Scientist: What surface does this 63-residue minibinder cover on its target, phosphoribosylglycinamide formyltransferase from Bacteroidota?

The target is: MIEKNLIVFASGAGSNAQQIINYFRNKKDIKVALIVCNNPKAGVLEIAANEQIPVMLINKEKFLSDDFPDEMDTYHPALIVLAGFLWKIPERMVQKFTGKIVNLHPALLPAYGGKGMYGANVHNAVINAKEKESGITIHFVDEKYDHGQIILQARCSLDENETAETLGKKIHKLEHTYFPKAIEQILHDIYPE

The starting binder is: MSYYYSIEDYLRIKEKLEKLFGIEFESLVIHPYDGYYIVYFKDKNGELRKFKIFADDFSFEEQ

In silico complex, binder last:
């Protein structure tokens, strides 16, 4: 049995990283082998400590370096998972891991994507536009587009009195429900038994 | 007490080792264990360094 390693990239609290760890805890052939983080104060680091998962702390120079993709490859990643990671993946990284980098965005792309659209900024924009629905987008990362090929979108309706805070909670529920399952399905598609 | 990991531990480890080696790390690999961390980095000469850092008092030893 060949174990399929996930590398999870995160910049913040890491609630999705926690859900991914939980989902795969009792799956014998899939594990989170490494958490890569660009902020030594990020909440995901406490999750990594409690789960005894190795962390790689990186700065921008390392992230953009020519040898970083090769260093990632030493962990034998079956899939690289961006879960609240704030830096744009460099072209060389995308080229090395073509079809093996996935991202979760807290909106229904192509709407509410692009520079500055992360975290509460997305929820505020959706609320301010008086949208009647929102959701999440799980997509491959490629070098040609901001979001790559869409794998899955999940939707929620907005209540008349919806706030950015209450929308954020609805979005987190969708993320926790769908992202780990999507990761498992992607792995089954790439690595059929 | 061995499982009391603080979010601040990672910053403390980074700062402690940077001061000791007089460098700014581009990357730092930290593996938490029960009561200690194993820490890996490459110094500016490309040499892989490995340290054990005790979680309770942050004493350390190179491995």
């Amino acid at each position: 049995m060949i174990e399929k390693n996930l590398i999870v990239f995160a910049s913040g609290a890491g609630s999705n990283a926690q859900q991914i760890i939980n989902y795969f805890r009792n799956k014998k052939d899939i594990k989170v082998a490494l958490i890569v983080c660009n902020n030594p104060k990020a909440g995901v680091l406490e999750i990594a400590a409690n789960e005894q998962i190795p962390v790689m702390l990186i700065n921008k120079e390392k992230f953009l370096s020519d040898d970083f993709p090769d260093e990632m490859d030493t962990y034998h990643p079956a899939l690289i998972v961006l879960a609240g990671f704030l830096w744009k993946i460099p072209e060389r990284m995308v080229q090395k891991f073509t079809g093996k980098i996935v991202n979760l965005h807290p909106a229904l792309l192509p709407a509410y994507g692009g520079k500055g659209m992360y975290g509460a900024n997305v929820h505020n924009a959706v609320i301010n536009a008086k949208e009647k629905e929102s959701g999440i987008t799980i997509h491959f990362v490629d070098e040609k587009y901001d979001h790559g090929q869409i794998i899955l979108q999940a939707r929620c309706s907005l209540d008349e009195n919806e706030t950015a805070e209450t929308l954020g909670k609805k979005i987190h529920k969708l993320e926790h429900t769908y992202f780990p399952k999507a990761i498992e399905q992607i792995l089954h598609d790439i690595y059929p038994e | 007490m061995s499982y009391y990991y603080s979010i601040e531990d990672y910053l403390r480890i980074k700062e402690k080792l940077e001061k000791l080696f007089g460098i700014e790390f581009e990357s730092l690999v930290i593996h938490p264990y029960d009561g200690y961390y194993i820490v890996y980095f490459k110094d500016k000469n490309g040499e892989l360094r490995k340290f054990k850092i005790f979680a309770d008092d942050f004493s350390f030893e190179e491995q």

Colleague: It covers a helix bearing target L45 and A49, a strand from V55 to I58, and the flanking loops. The binder's first helix rests against target P40, K41, A42, L45, A49 and V55. Its first strand and the preceding loop form backbone hydrogen bonds with target V55, L57 and N59. All structures and outcomes here are computed predictions, not measurements.

Scientist: The first trial pairs the binder replacements Y10R and L11G. Briefly, what happens to binding?

Colleague: Predicted binding is greatly impaired. In the starting binder's first helix, Y10 lies against target L45, A49 and V55 and hydrogen-bonds to the L45 backbone, while L11 meets target P40 and K41. The variant cannot be placed reliably. Arginine brings charge to a nonpolar patch and glycine can destabilize a helix, so either could be responsible.

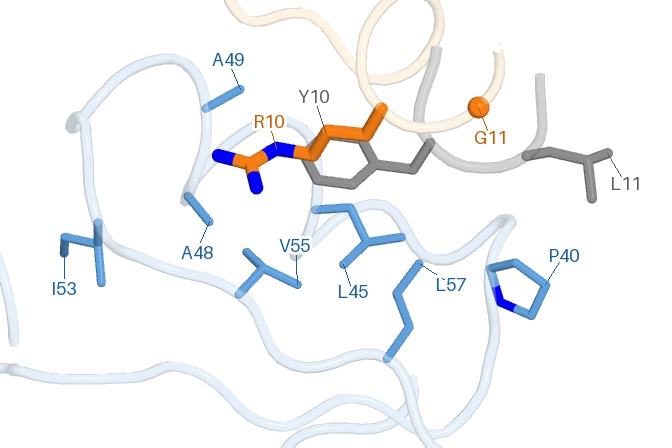
Y10R and L11G near target P40, L45, A49 and V55, with old side chains gray, new ones orange and target residues blue. Only one of the repeated predictions is pictured each time, with dashes for its possible hydrogen bonds; the text goes by what most predictions agree on, which may be fewer bonds.

Scientist: Tell me whether Y5F with L11K binds better or worse than the incumbent, our best design so far.

Colleague: Far worse, by prediction. Binder Y5, in a loop, rests on target A49, but the variant has no dependable pose to compare. Phenylalanine removes a hydroxyl, and lysine at position 11 might repel target K41. The two effects cannot be separated.

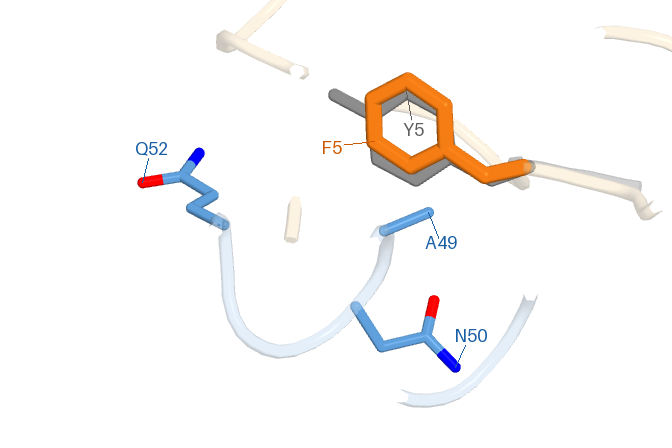
Y5F beside target A49, N50 and Q52.

Scientist: Does P32Y raise, lower or preserve binding?

Colleague: It lowers predicted binding sharply. Binder P32, in the first strand, nestles against target A49, Q52 and I53. With tyrosine, the binder's placement becomes uncertain. Perhaps the site suits a compact ring and cannot accommodate a large aromatic one.

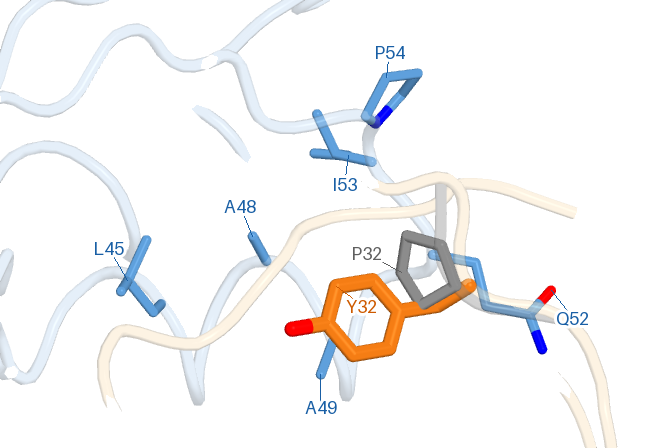
P32Y overlaid on the earlier pose, near target A49, Q52 and I53.

Scientist: How does F25P with E26S compare with the incumbent?

Colleague: It is expected to underperform by a wide margin. In this binder loop, F25 only grazes target N59, while E26 pairs with the N59 backbone and lies against target E61. No trustworthy pose emerges for the variant. Serine removes a like charge near E61, but proline may distort the loop or cost the fold its aromatic packing.

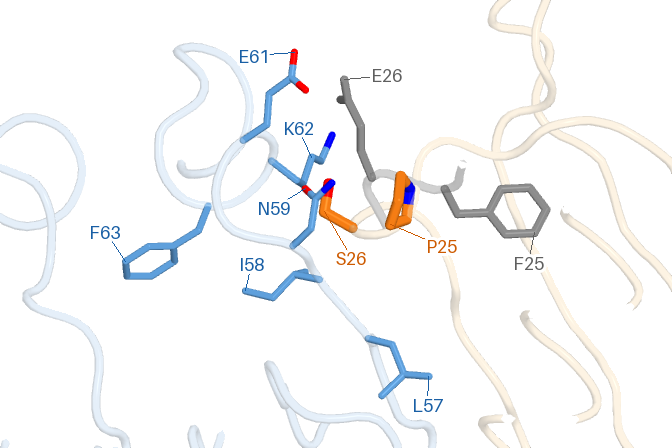
F25P and E26S overlaid on the earlier pose, near target N59, E61 and K62.

Scientist: Is it correct to say that Y5I outperforms the incumbent?

Colleague: No, it is predicted to underperform badly. Tyrosine covers target A49, whereas the isoleucine variant finds no clear docking position. This replacement comes alone, which suggests that a branched aliphatic chain cannot stand in for tyrosine's ring or hydroxyl. The starting design remains the incumbent.

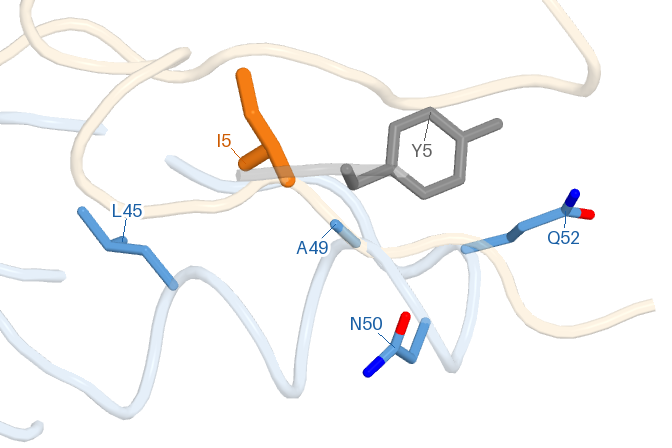
Y5I overlaid on the earlier pose, near target A49 and N50.

Scientist: In brief, what do Y4H and I7V do to binding?

Colleague: They improve it in the prediction, and both are carried forward. In the binder's first helix, I7 contacts target K41 and A42, while the smaller valine meets target E46. Loop position 4 has no consistent contact with either side chain here. Valine may let the helix settle more comfortably, but neither replacement is isolated.

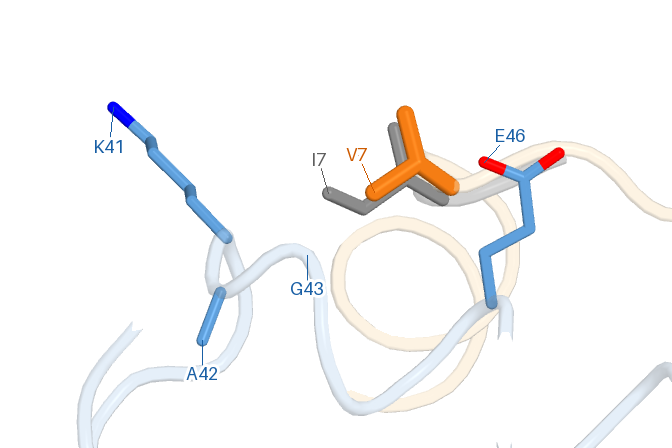
I7V beside target K41, A42 and E46.

Scientist: Do Y5L and K14R leave binding better or worse than the new incumbent's?

Colleague: Much worse, as modelled. Binder Y5 sits on target A49, and K14, in the first helix, reaches target P40. The variant's contacts cannot be read with confidence. The result echoes Y5I, so losing tyrosine is a plausible cause, though arginine may contribute.

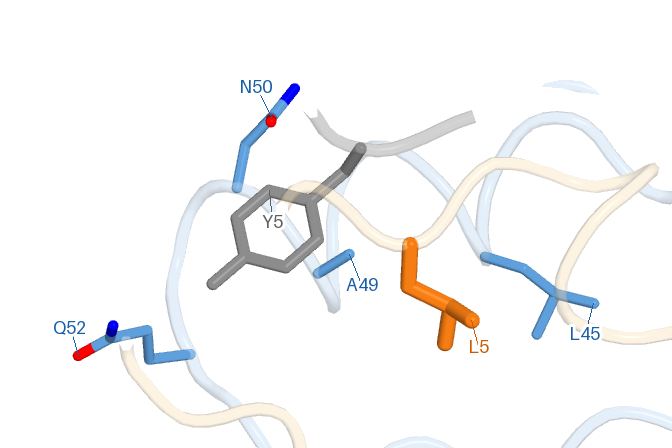
Y5L overlaid on the earlier pose, near target A49 and N50.

Scientist: Indicate whether Y10K with S27Q raises, lowers or preserves binding.

Colleague: It lowers computed binding steeply. Binder Y10 covers target L45, A49 and V55, and S27, in the first strand, touches target K62. The variant has no reliable placement. As in the trial containing Y10R, a charged chain probably suits that nonpolar patch poorly, although both trials include another replacement.

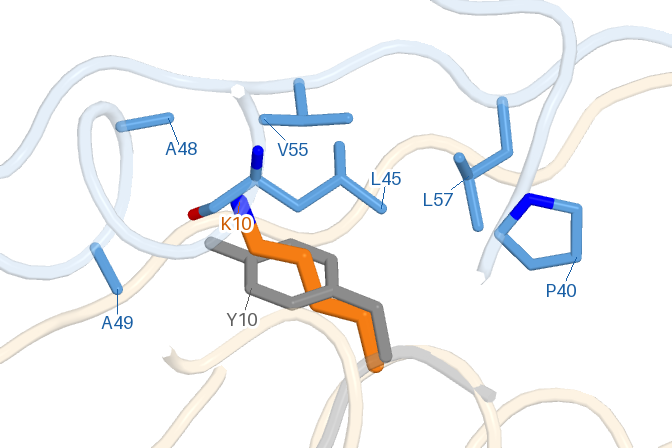
Y10K overlaid on the earlier pose, near target L45, A49 and V55.

Scientist: Evaluate L28I against the incumbent.

Colleague: It is predicted to outperform the incumbent, and takes its place. Both residues, in the binder's first strand, lie against target L57 and share a backbone hydrogen bond with it, so the contacts don't explain the gain. Isoleucine branches at its beta carbon and favors strands, which may steady the pairing.

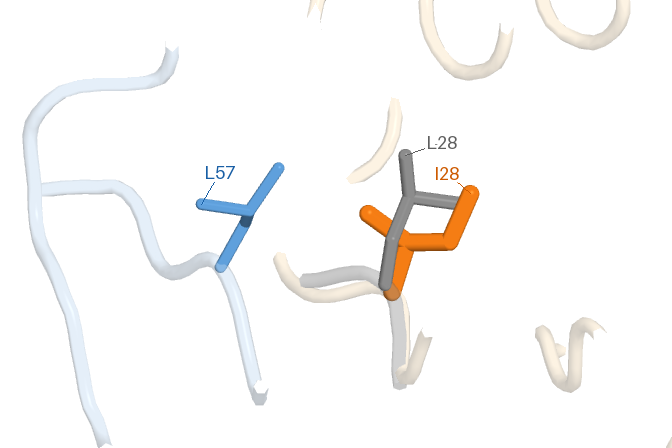
L28I beside target L57.

Scientist: Would it be correct to say that L11E beats the incumbent?

Colleague: No, its predicted binding is weaker. Binder L11 rests on target P40, while glutamate turns to target K41 and forms a salt bridge. An exposed charge pair may not repay the loss of nonpolar contact with the proline ring.

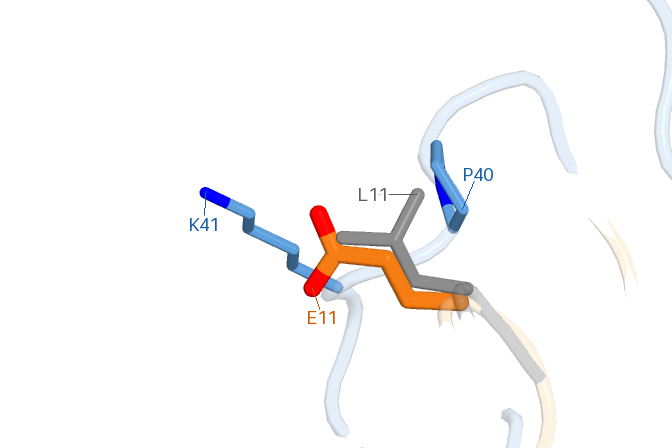
L11E beside target P40 and K41.

Scientist: Briefly, how does L11Y affect binding?

Colleague: It impairs modelled binding. Tyrosine keeps the contact with target P40 and adds K41, while binder V7 shifts from target E46 to L45. The larger ring may nudge the helix out of its preferred position. Leucine stays.

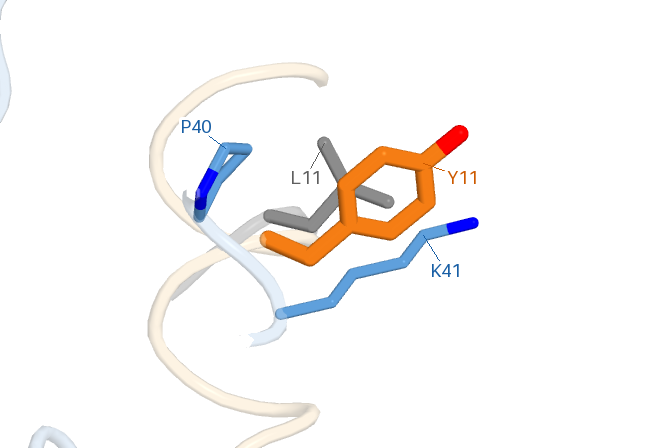
L11Y beside target P40 and K41.

Scientist: Is binding better or worse with Y33R and D34E?

Colleague: Worse, according to the prediction. Binder position 33, in the first strand, and 34, in the following loop, only brush target Q52 before and after. Binder V7 again moves from target E46 to L45. The local contacts offer no explanation, so the effect may be indirect.

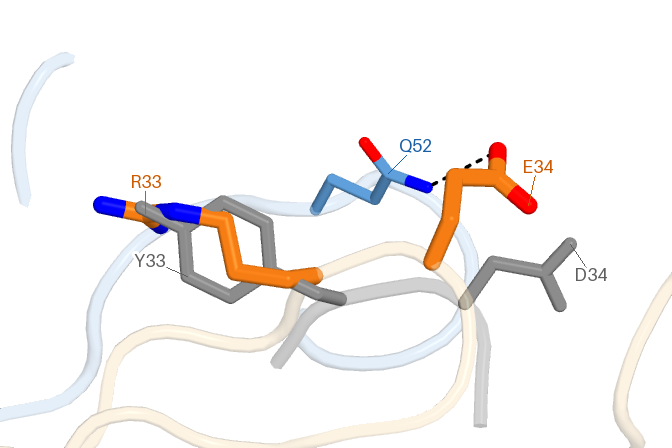
Y33R and D34E near target Q52.

Scientist: Do Y10F and E26N raise, lower or preserve binding?

Colleague: They raise predicted binding, and both enter the incumbent. Phenylalanine gives up tyrosine's hydrogen bonds to the backbone of target L45 and A49 but still covers both residues and V55. Binder N26 keeps the backbone pairing with target N59 and adds hydrogen bonds to N59 and E61, while binder V7 loses touch with target K41. A neutral amide plausibly suits E61 better than another acid does, but the credit belongs to the pair.

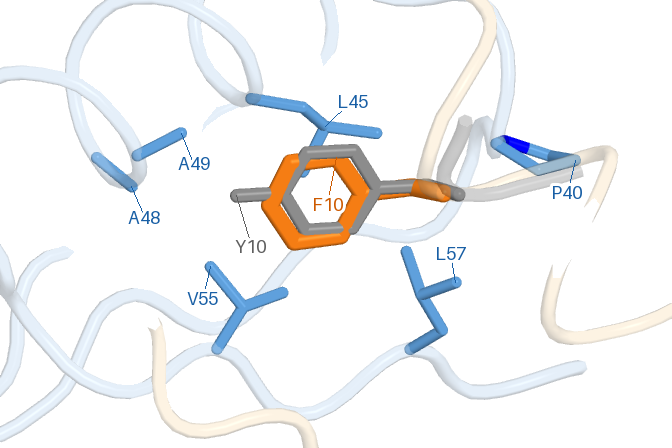
Y10F beside target L45, A49 and V55.

Scientist: How does K14E with Y37V measure up to that incumbent?

Colleague: It is expected to fall far short. Binder K14 now only skims target P40 and L57, and glutamate skims just P40. Y37, in the binder's second strand, grazes target A49, while valine makes no lasting contact. Binder V7 regains target K41, but F10 loses target V55. One or both replaced residues may help position the helix despite touching so little.

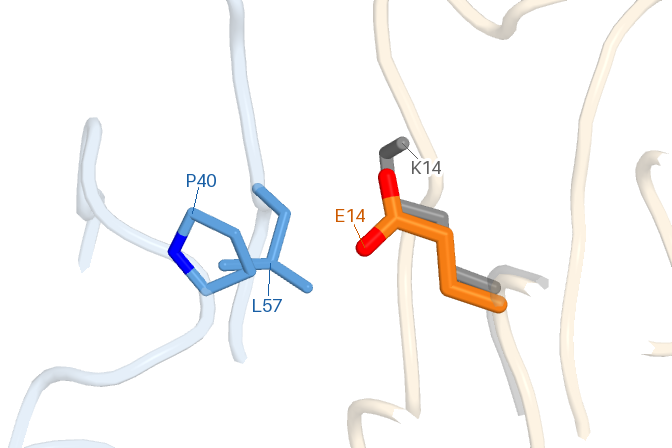
K14E near target P40 and L57.

Scientist: Is it correct that F10Y with N26H outperforms the incumbent?

Colleague: No, it underperforms in the prediction. Tyrosine restores the hydrogen bonds to the backbone of target L45 and A49, and binder V7 picks up target K41 and L45. Histidine keeps the bonds to target N59 and still touches E61, but no longer hydrogen-bonds to it. That bond may matter, or phenylalanine may simply fit better.

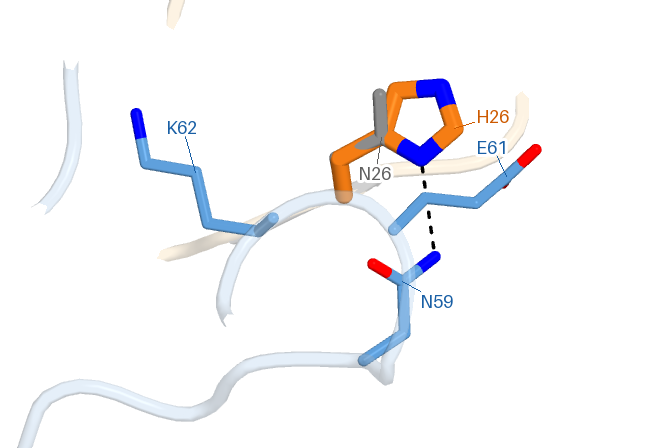
N26H beside target N59, E61 and K62.

Scientist: In short, what do I30M and P32L do to binding?

Colleague: They severely impair predicted binding. In the binder's first strand, methionine keeps isoleucine's backbone bond to target V55. Leucine retains proline's contact with target A49 but loses Q52 and I53. New contacts from binder H31 to target Q52 and from binder K14 to target L57 apparently don't compensate. Alongside P32Y, this points to a need for proline, though methionine may share the blame.

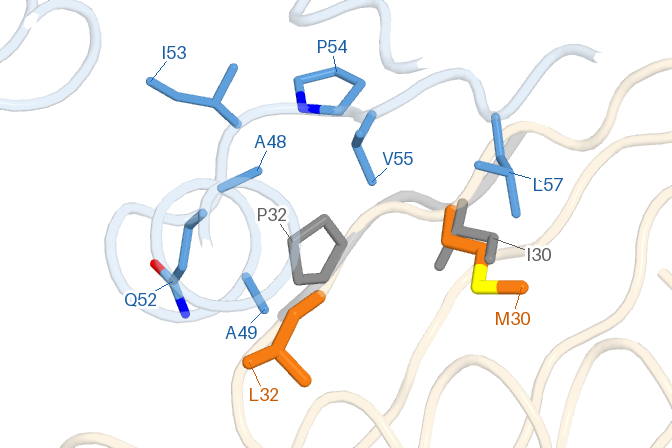
I30M and P32L beside target A49, Q52, I53 and V55.

Scientist: Which design is best overall?

Colleague: The one carrying Y4H, I7V, Y10F, E26N and L28I. It is predicted to bind far better than the start, with a confidently modelled interface. In this complex, binder H4 also hydrogen-bonds to target E46, a contact not evident when histidine first appears.

Its sequence is: MSYHYSVEDFLRIKEKLEKLFGIEFNSIVIHPYDGYYIVYFKDKNGELRKFKIFADDFSFEEQ

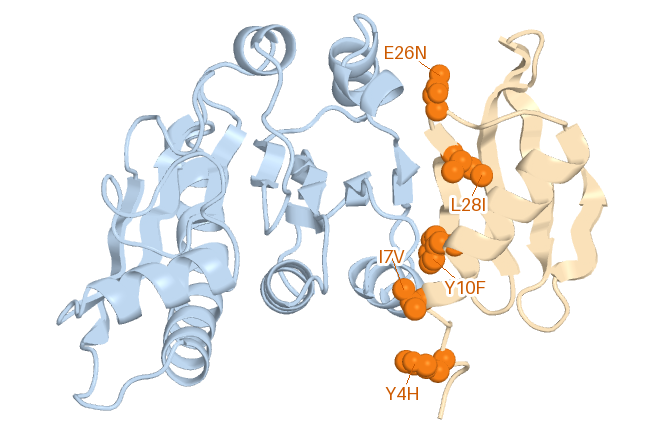
The whole final complex, with the target pale blue, the binder pale orange and side chains that differ from the start as orange spheres.

Scientist: What does this target want from a binder?

Colleague: The predictions favor backbone pairing along its strand, with binder positions 26, 28 and 30 bonded to target N59, L57 and V55. Isoleucine is preferred to leucine at 28, and compact proline suits 32, against target A49, Q52 and I53. They also favor nonpolar cover, with binder Y5 on target A49, an aromatic ring at 10 over target L45, A49 and V55, and leucine at 11 on target P40. Phenylalanine at 10 is favored together with asparagine at 26, which bonds to target N59 and E61. Binder H4 and V7 are likewise supported only as a pair.

The predictions discourage aliphatic replacements at binder position 5, bulk at 32, charge or a large ring at 11 and, from paired trials, positive charge at 10. Residues with little target contact still deserve caution, and an added salt bridge or hydrogen bond does not by itself promise better predicted binding.